Side-chain requirements of a nanobody interface with GroES

The target, GroES from an uncultured virus, posed a problem of mixed chemistry. The site combined hydrophobic side chains on strands and loops with acidic residues and exposed backbone, so a binder had to cover nonpolar surface while satisfying the polar groups beside it. All structures and changes in binding described here were computational predictions, and none was confirmed by measurement.

Target sequence: MSQIKFQPLRDWVVFNIPNIEKTDSGIIVPDQAKPSMTSNIVEVLAAGPDCKMVKEGDTVLVHPESPALVINVHSKEYACVNEFQVVGIVE

Starting nanobody: QVQLQESGGGLVQAGGSLRLSCAASGSIRGFLFTTWYRQAPGKQREWVATMNSAGRIDYASSVEGRFTLSRDNAKNTVYLQMNSLKPEDTAVYYCNLQGLGRSYWGQGTQVTVSS

The predicted pose of the binder on its target:
Amino acid sequence: MSQIKFQPLRDWVVFNIPNIEKTDSGIIVPDQAKPSMTSNIVEVLAAGPDCKMVKEGDTVLVHPESPALVINVHSKEYACVNEFQVVGIVE
Amino acid sequence: QVQLQESGGGLVQAGGSLRLSCAASGSIRGFLFTTWYRQAPGKQREWVATMNSAGRIDYASSVEGRFTLSRDNAKNTVYLQMNSLKPEDTAVYYCNLQGLGRSYWGQGTQVTVSS
Repeated sequence: MSQIKFQPLRDWVVFNIPNIEKTDSGIIVPDQAKPSMTSNIVEVLAAGPDCKMVKEGDTVLVHPESPALVINVHSKEYACVNEFQVVGIVE
Repeated sequence: QVQLQESGGGLVQAGGSLRLSCAASGSIRGFLFTTWYRQAPGKQREWVATMNSAGRIDYASSVEGRFTLSRDNAKNTVYLQMNSLKPEDTAVYYCNLQGLGRSYWGQGTQVTVSS
């Protein structure tokens, strides 16, 4: 079951933007206090049909130097990477 | 590994302008956030402005309308145009790139606004 109303194509993997905080006005900015290493272990919200191993609901470790993109879907922001940037599934 | 170098700081009179630059040693594409912070002596570091990788820009209320954040991906450089400067803007300004598992900081550039 998709956790978001968005079906990624190919091998895209979508997750919540990690390590964020809100300002007093509700603006989302980077969270300076959290360790950066925990930001590359994320829960998959949606996965494209060409993903070979990664599925929605998995907890995955993404390579820490992986480029990641912010996307906006239905006025909510998410991050995404391709499956080849996932090092492994955390059990 | 990305290295960042801030420049463009200096001494300026109140009401003046400065343009800060943050030059990266590698591509700035693919980082989730590009952010400017500042820290005045004896105070905590303060968030100033952020651009996410989709290009959305947000400003602290104290600088909105006076400061403009921009970037040039081809030059791997982020800019902070600071107009209508006030003595309260005096601080060391730091550039930050934040990705998934890594965060990179410059060494800072001093901005001093005299009354």

Residues were numbered sequentially along each chain, without an antibody numbering scheme. Target residues are labelled GroES, and all others belong to the nanobody. Each mutant was built on and compared with the template, the best design then available, which was kept unless a replacement is noted. Mutations came in pairs, so explanations of their individual effects are inferences.

(1) Phe31→Leu in CDR1 was paired with Asp58→Ile in CDR2. Phe31 had grazed GroES Ala68, and Asp58 had rested against GroES Ile27. The mutant was predicted to behave as a severely compromised binder. No reliable complex could be modelled, leaving it unexplained why an isoleucine facing a hydrophobic neighbour had not helped.

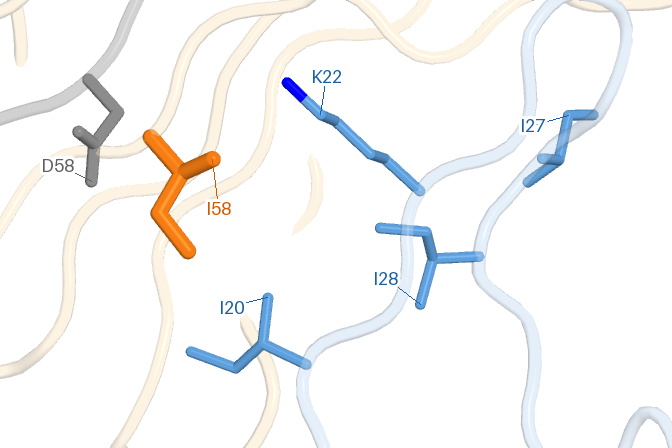
Asp58→Ile near GroES Ile20, Lys22 and Ile27, with the old side chain in gray, the new one in orange and target residues in blue. In every panel, a dashed line is a polar contact in that particular model; a bond that most other predictions lack is treated as absent in the text.

(2) Gly30→Arg altered a CDR1 residue whose backbone hydrogen-bonded to that of GroES Ala68, while Asp58→Tyr altered the contact with GroES Ile27. As a result, predicted affinity was lost. Tyr58 kept its contact and hydrogen-bonded to GroES Glu77, whereas Arg30 lay against GroES Pro67 without the backbone bond. The added contacts may not have repaid that loss.

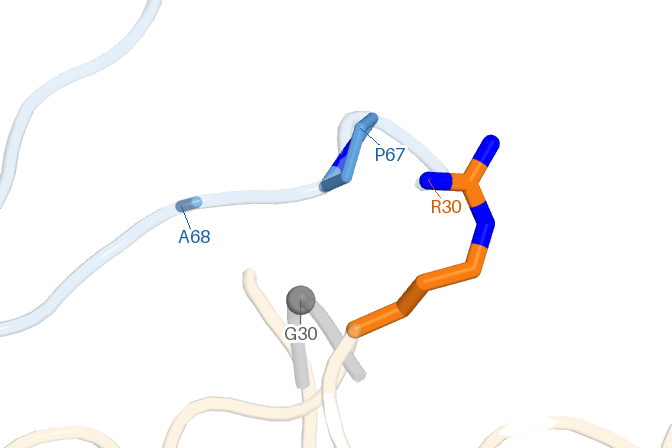
Gly30→Arg beside GroES Pro67 and Ala68.

(3) Gly30→Asn was combined with Leu100→Gly in CDR3. Gly30 had bonded to GroES Ala68, and Leu100 had nestled among GroES Phe15, Pro18, Asn40, Val62 and Ala68. Computed affinity was greatly diminished, and the binding mode was uncertain. Removing leucine probably vacated a largely hydrophobic pocket, although Asn30 may have contributed.

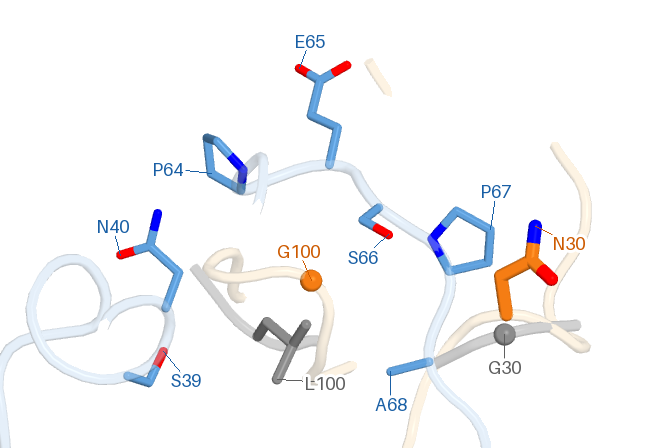
Leu100→Gly and Gly30→Asn overlaid on the template pose, near GroES Asn40, Ser66 and Ala68.

(4) Asn52→Thr and Ser53→Gly changed adjacent CDR2 residues. Asn52 had touched GroES Val70 and hydrogen-bonded to GroES Glu77, while Ser53 had bonded to the GroES Val70 backbone. The mutant was predicted to be an improved binder and became the template. Thr52 both bonded to and packed against GroES Glu77, and Gly53 only brushed GroES Val70. Smaller residues may have let the loop settle more comfortably, since the nanobody shifted and gave up several other contacts.

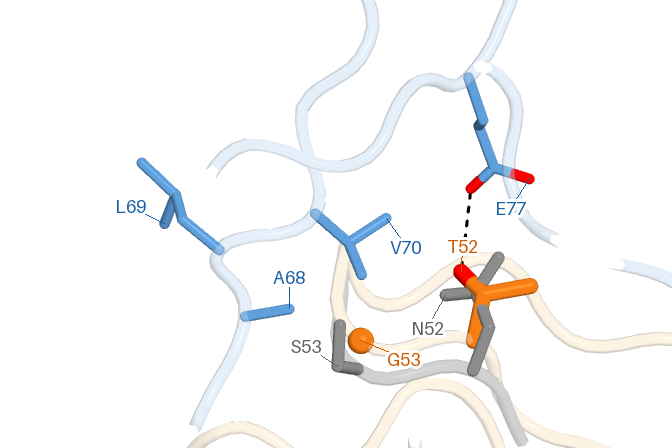
Asn52→Thr and Ser53→Gly near GroES Val70 and Glu77.

(5) Phe33→Tyr added a hydroxyl to a CDR1 ring lying on GroES Ile17, and Gly53→Ser restored serine beside GroES Val70. With these mutations, much of the predicted affinity was lost. Tyr33 gained contacts, including a hydrogen bond to the GroES Pro18 backbone, and Ser53 met GroES Val70. However, the nanobody moved and Leu100 left GroES Ala68, so local gains may have come at the pocket's expense.

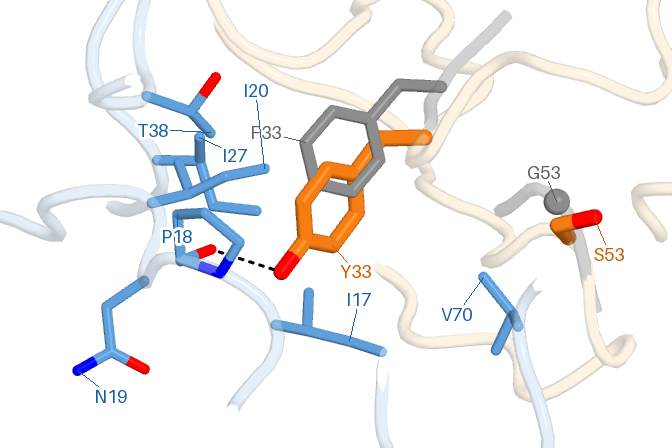
Phe33→Tyr and Gly53→Ser with GroES Ile17, Pro18, Ile20 and Val70.

(6) Arg56→Gly in CDR2 and Arg102→Leu in CDR3 replaced residues that formed salt bridges with GroES Glu77 and Glu65, respectively. Modelled affinity was diminished relative to the template. Gly56 bonded to GroES Glu77 through its backbone, and Leu102 lay against GroES Pro64 and Glu65. Neutral contacts apparently could not replace both charge pairs.

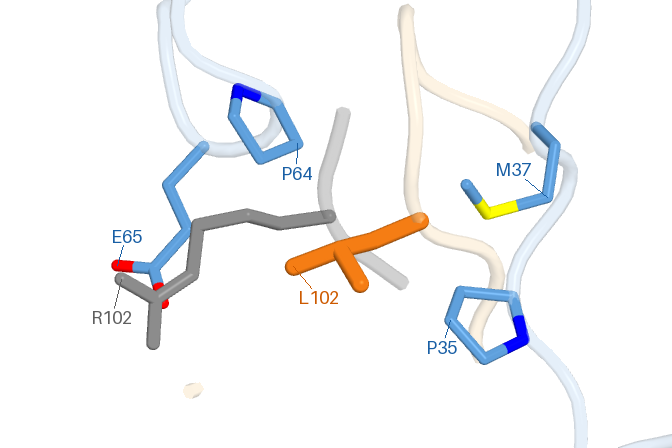
Arg102→Leu beside GroES Pro64 and Glu65.

(7) Gly30→Phe accompanied Leu100→Ile. Gly30 had bonded to GroES Ala68, while Leu100 had occupied the pocket and made backbone bonds to GroES Thr38 and Ser39. The mutant was predicted to bind about as well as the template, which was kept. Phe30 preserved the backbone bond and touched GroES Pro67, and Ile100 packed against the same residues as leucine. Both appeared tolerated, although opposing effects could have cancelled.

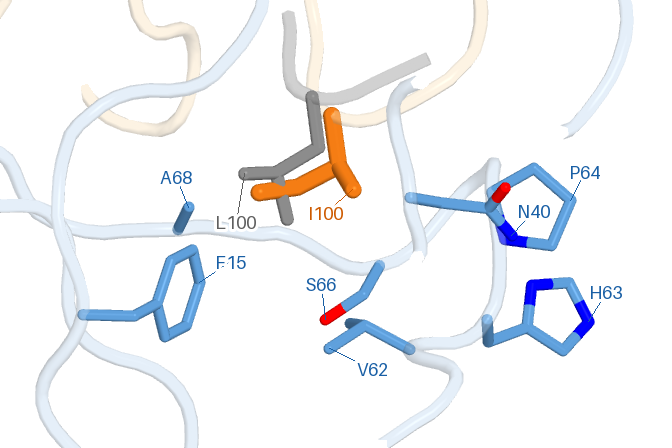
Leu100→Ile among GroES Phe15, Asn40, Val62 and Ala68.

(8) Gly53→Leu enlarged a residue that scarcely reached GroES Val70, and Leu100→Val shortened the side chain facing GroES Phe15 and Val62. In consequence, predicted affinity fell sharply, and no dependable pose emerged. Crowding in CDR2, an underfilled pocket, or both could have been responsible.

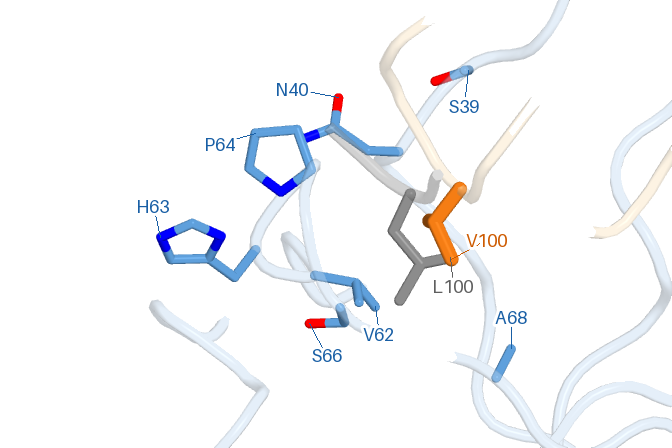
Leu100→Val near GroES Asn40, Val62 and Ala68.

(9) Thr52→His was paired with Gly99→Tyr in CDR3. Thr52 had hydrogen-bonded to GroES Glu77, and the Gly99 backbone to GroES Thr38. Computed affinity lay far below that of the template. His52 found no stable partner, while Tyr99 lay along GroES Glu65, Ser66 and Pro67. The larger rings probably displaced the nanobody, as Arg56 and Leu100 also lost packing.

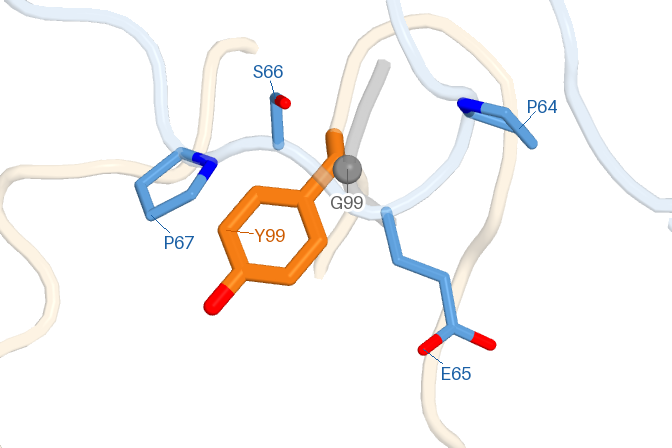
Gly99→Tyr alongside GroES Glu65, Ser66 and Pro67.

(10) Leu32→Ile in CDR1 was combined with Leu100→Ile. Leu32 had touched GroES Pro18 and Thr38, and Leu100 had filled the pocket at GroES Phe15 and Val62. The mutant was predicted to bind more strongly and became the template. In a shifted pose, Ile32 met GroES Ile17, Pro18 and Val70, Ile100 added GroES Ser66, and Phe33 reached GroES Val29. The more hydrophobic surroundings of Ile32 offered a plausible reason, although neither mutation was tested alone.

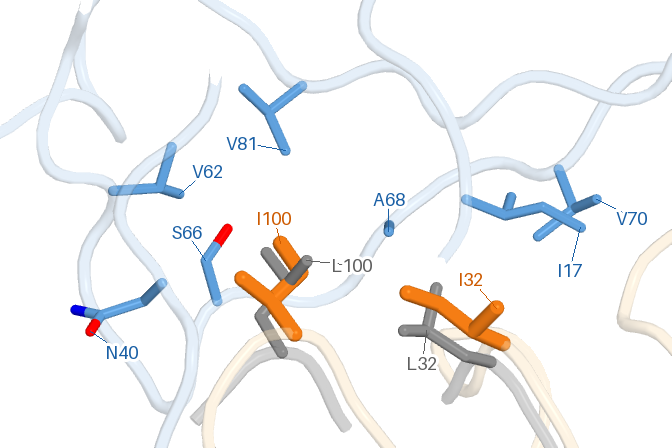
Leu32→Ile and Leu100→Ile among GroES Ile17, Val62, Ser66 and Val70.

(11) Ile100→Leu returned leucine to the pocket at GroES Phe15, while Gly101→Asn altered a residue sharing a backbone hydrogen bond with GroES Pro64. The result was a large loss of predicted affinity. Asn101 touched GroES Asn40 and Pro64 but lacked that bond, and Ile32, Phe33 and Arg102 each lost a contact. Because leucine had served in earlier templates, asparagine was the likelier cause.

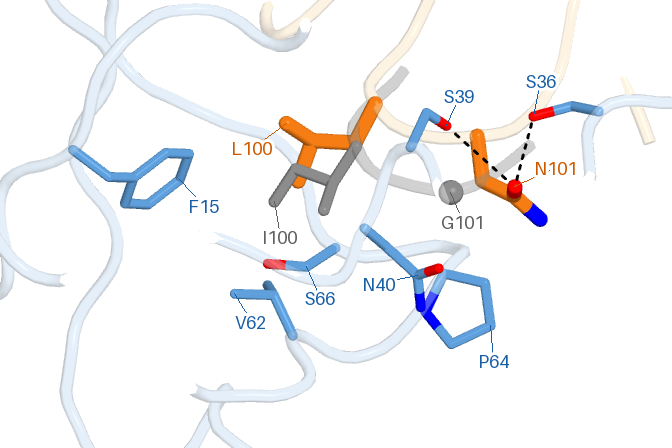
Ile100→Leu and Gly101→Asn near GroES Phe15, Asn40 and Pro64.

(12) Gly30→Arg, at the backbone bond to GroES Ala68, was paired with Arg56→Ser, at the salt bridge to GroES Glu77. Modelled affinity was greatly reduced. Arg30 kept the backbone bond this time, but Ser56 hardly reached the glutamate, and the nanobody shifted, losing contacts with GroES Ile27, Val29 and Pro64. The missing charge pair may have loosened the wider interface.

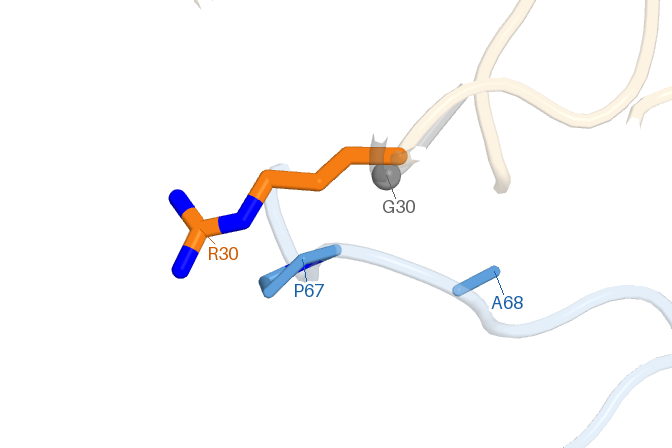
Gly30→Arg next to GroES Pro67 and Ala68.

(13) Tyr59→Phe changed a CDR2 residue with no persistent target contact, and Ile100→Tyr changed the occupant of the pocket at GroES Phe15 and Val62. The mutant was predicted to be a weaker binder. Phe59 still found no partner, whereas Tyr100 left GroES Val62, reached GroES Val42 and Ala79, and bonded to the GroES Asn16 backbone. Accommodating the ring probably moved CDR3, which lost its salt bridge to GroES Glu65.

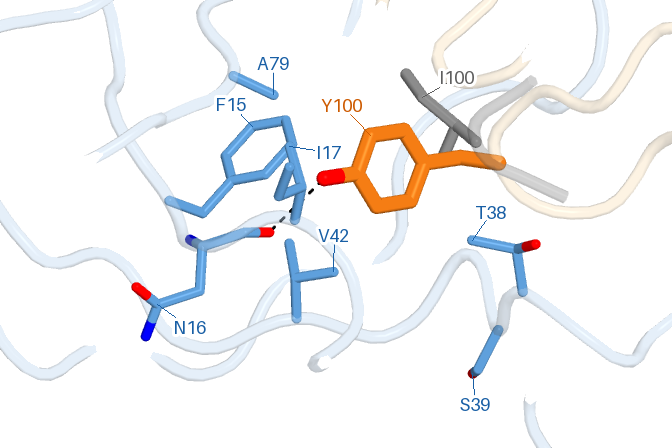
Ile100→Tyr with GroES Phe15, Asn16, Val42 and Ala79.

(14) Gly30→Leu and Arg56→Asn replaced the partners of GroES Ala68 and Glu77, respectively. As a result, predicted affinity dropped steeply. Leu30 retained the backbone bond and touched GroES Pro67, while Asn56 hydrogen-bonded to GroES Glu77. Since a bulky residue at position 30 had been tolerated in mutant 7, exchanging the salt bridge for a neutral bond was the more probable cause.

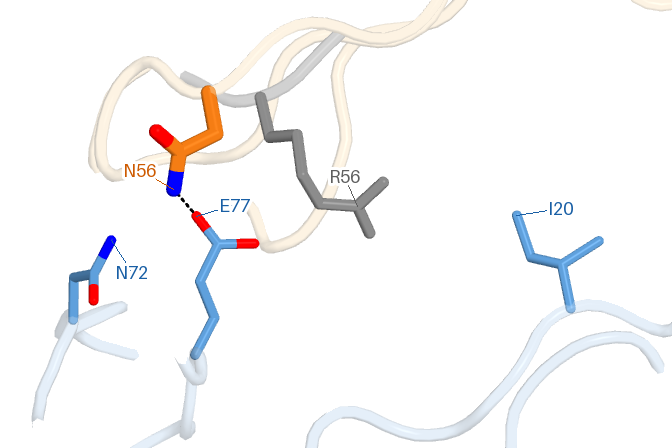
Arg56→Asn near GroES Asn72 and Glu77.

(15) Gly53→Pro was combined with Arg102→Pro. Gly53 had lightly touched GroES Val70, and Arg102 had lain on GroES Pro64 and paired with GroES Glu65. Computed affinity was much diminished, and the nanobody could not be placed with confidence. Proline restricts the backbone and may have distorted either loop, besides removing a charge.

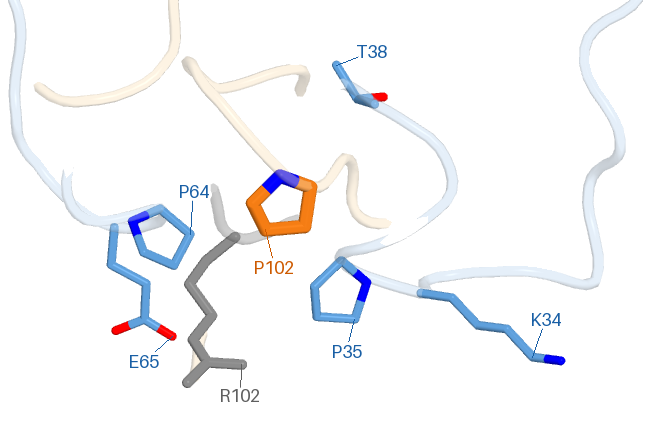
Arg102→Pro near GroES Pro64 and Glu65.

(16) Gly53→Val and Gly101→Pro replaced one glycine at the edge of GroES Val70 and another bonded to the GroES Pro64 backbone. The mutant was predicted to be a far poorer binder, with no well-defined pose. Proline lacks an amide hydrogen to donate, and both residues restrict conformations that these loops may have needed.

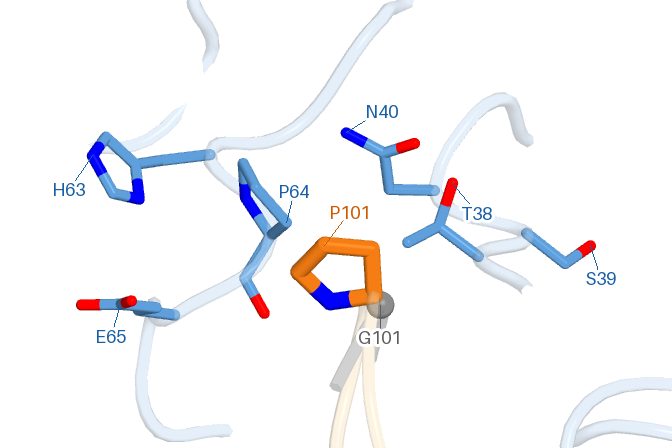
Gly101→Pro overlaid on the template pose, near GroES Asn40 and Pro64.

The best design was mutant 10, which carried Leu32→Ile, Asn52→Thr, Ser53→Gly and Leu100→Ile. Its interface was modelled with confidence, and it was predicted to bind far better than the starting nanobody.

Final nanobody: QVQLQESGGGLVQAGGSLRLSCAASGSIRGFIFTTWYRQAPGKQREWVATMTGAGRIDYASSVEGRFTLSRDNAKNTVYLQMNSLKPEDTAVYYCNLQGIGRSYWGQGTQVTVSS

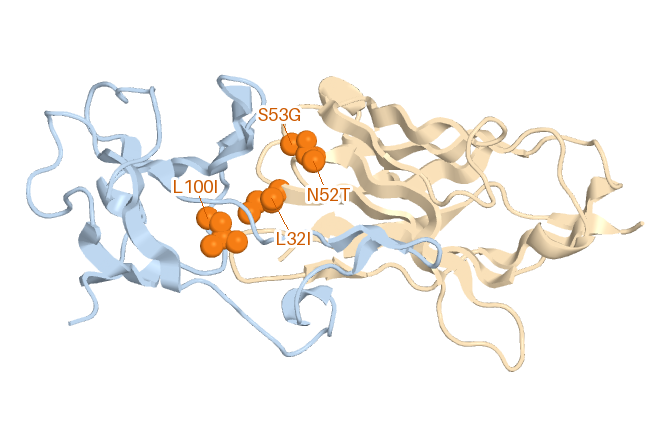
The final complex, with GroES in pale blue, the nanobody in pale orange and the side chains that differ from the start as orange spheres.

The predictions favored a hydrophobic centre supported by two salt bridges. Position 100 suited isoleucine or leucine against GroES Phe15, Val62 and Ala68, while Ile32 and Phe33 covered the patch around GroES Ile17 and Pro18. Arginines at 56 and 102 matched GroES Glu77 and Glu65, with a compact threonine at 52 also bonding to GroES Glu77. Glycine was preferred at 53 and 101, and position 30 appeared to contribute mainly through its backbone bond to GroES Ala68.

Within the limits of paired mutations, the predictions argued against neutralizing either arginine, placing much smaller or aromatic residues at 100, and adding bulk or proline at 52, 53, 99 or 101. Extra contacts and hydrogen bonds were generally not favored when they came at the cost of the existing fit.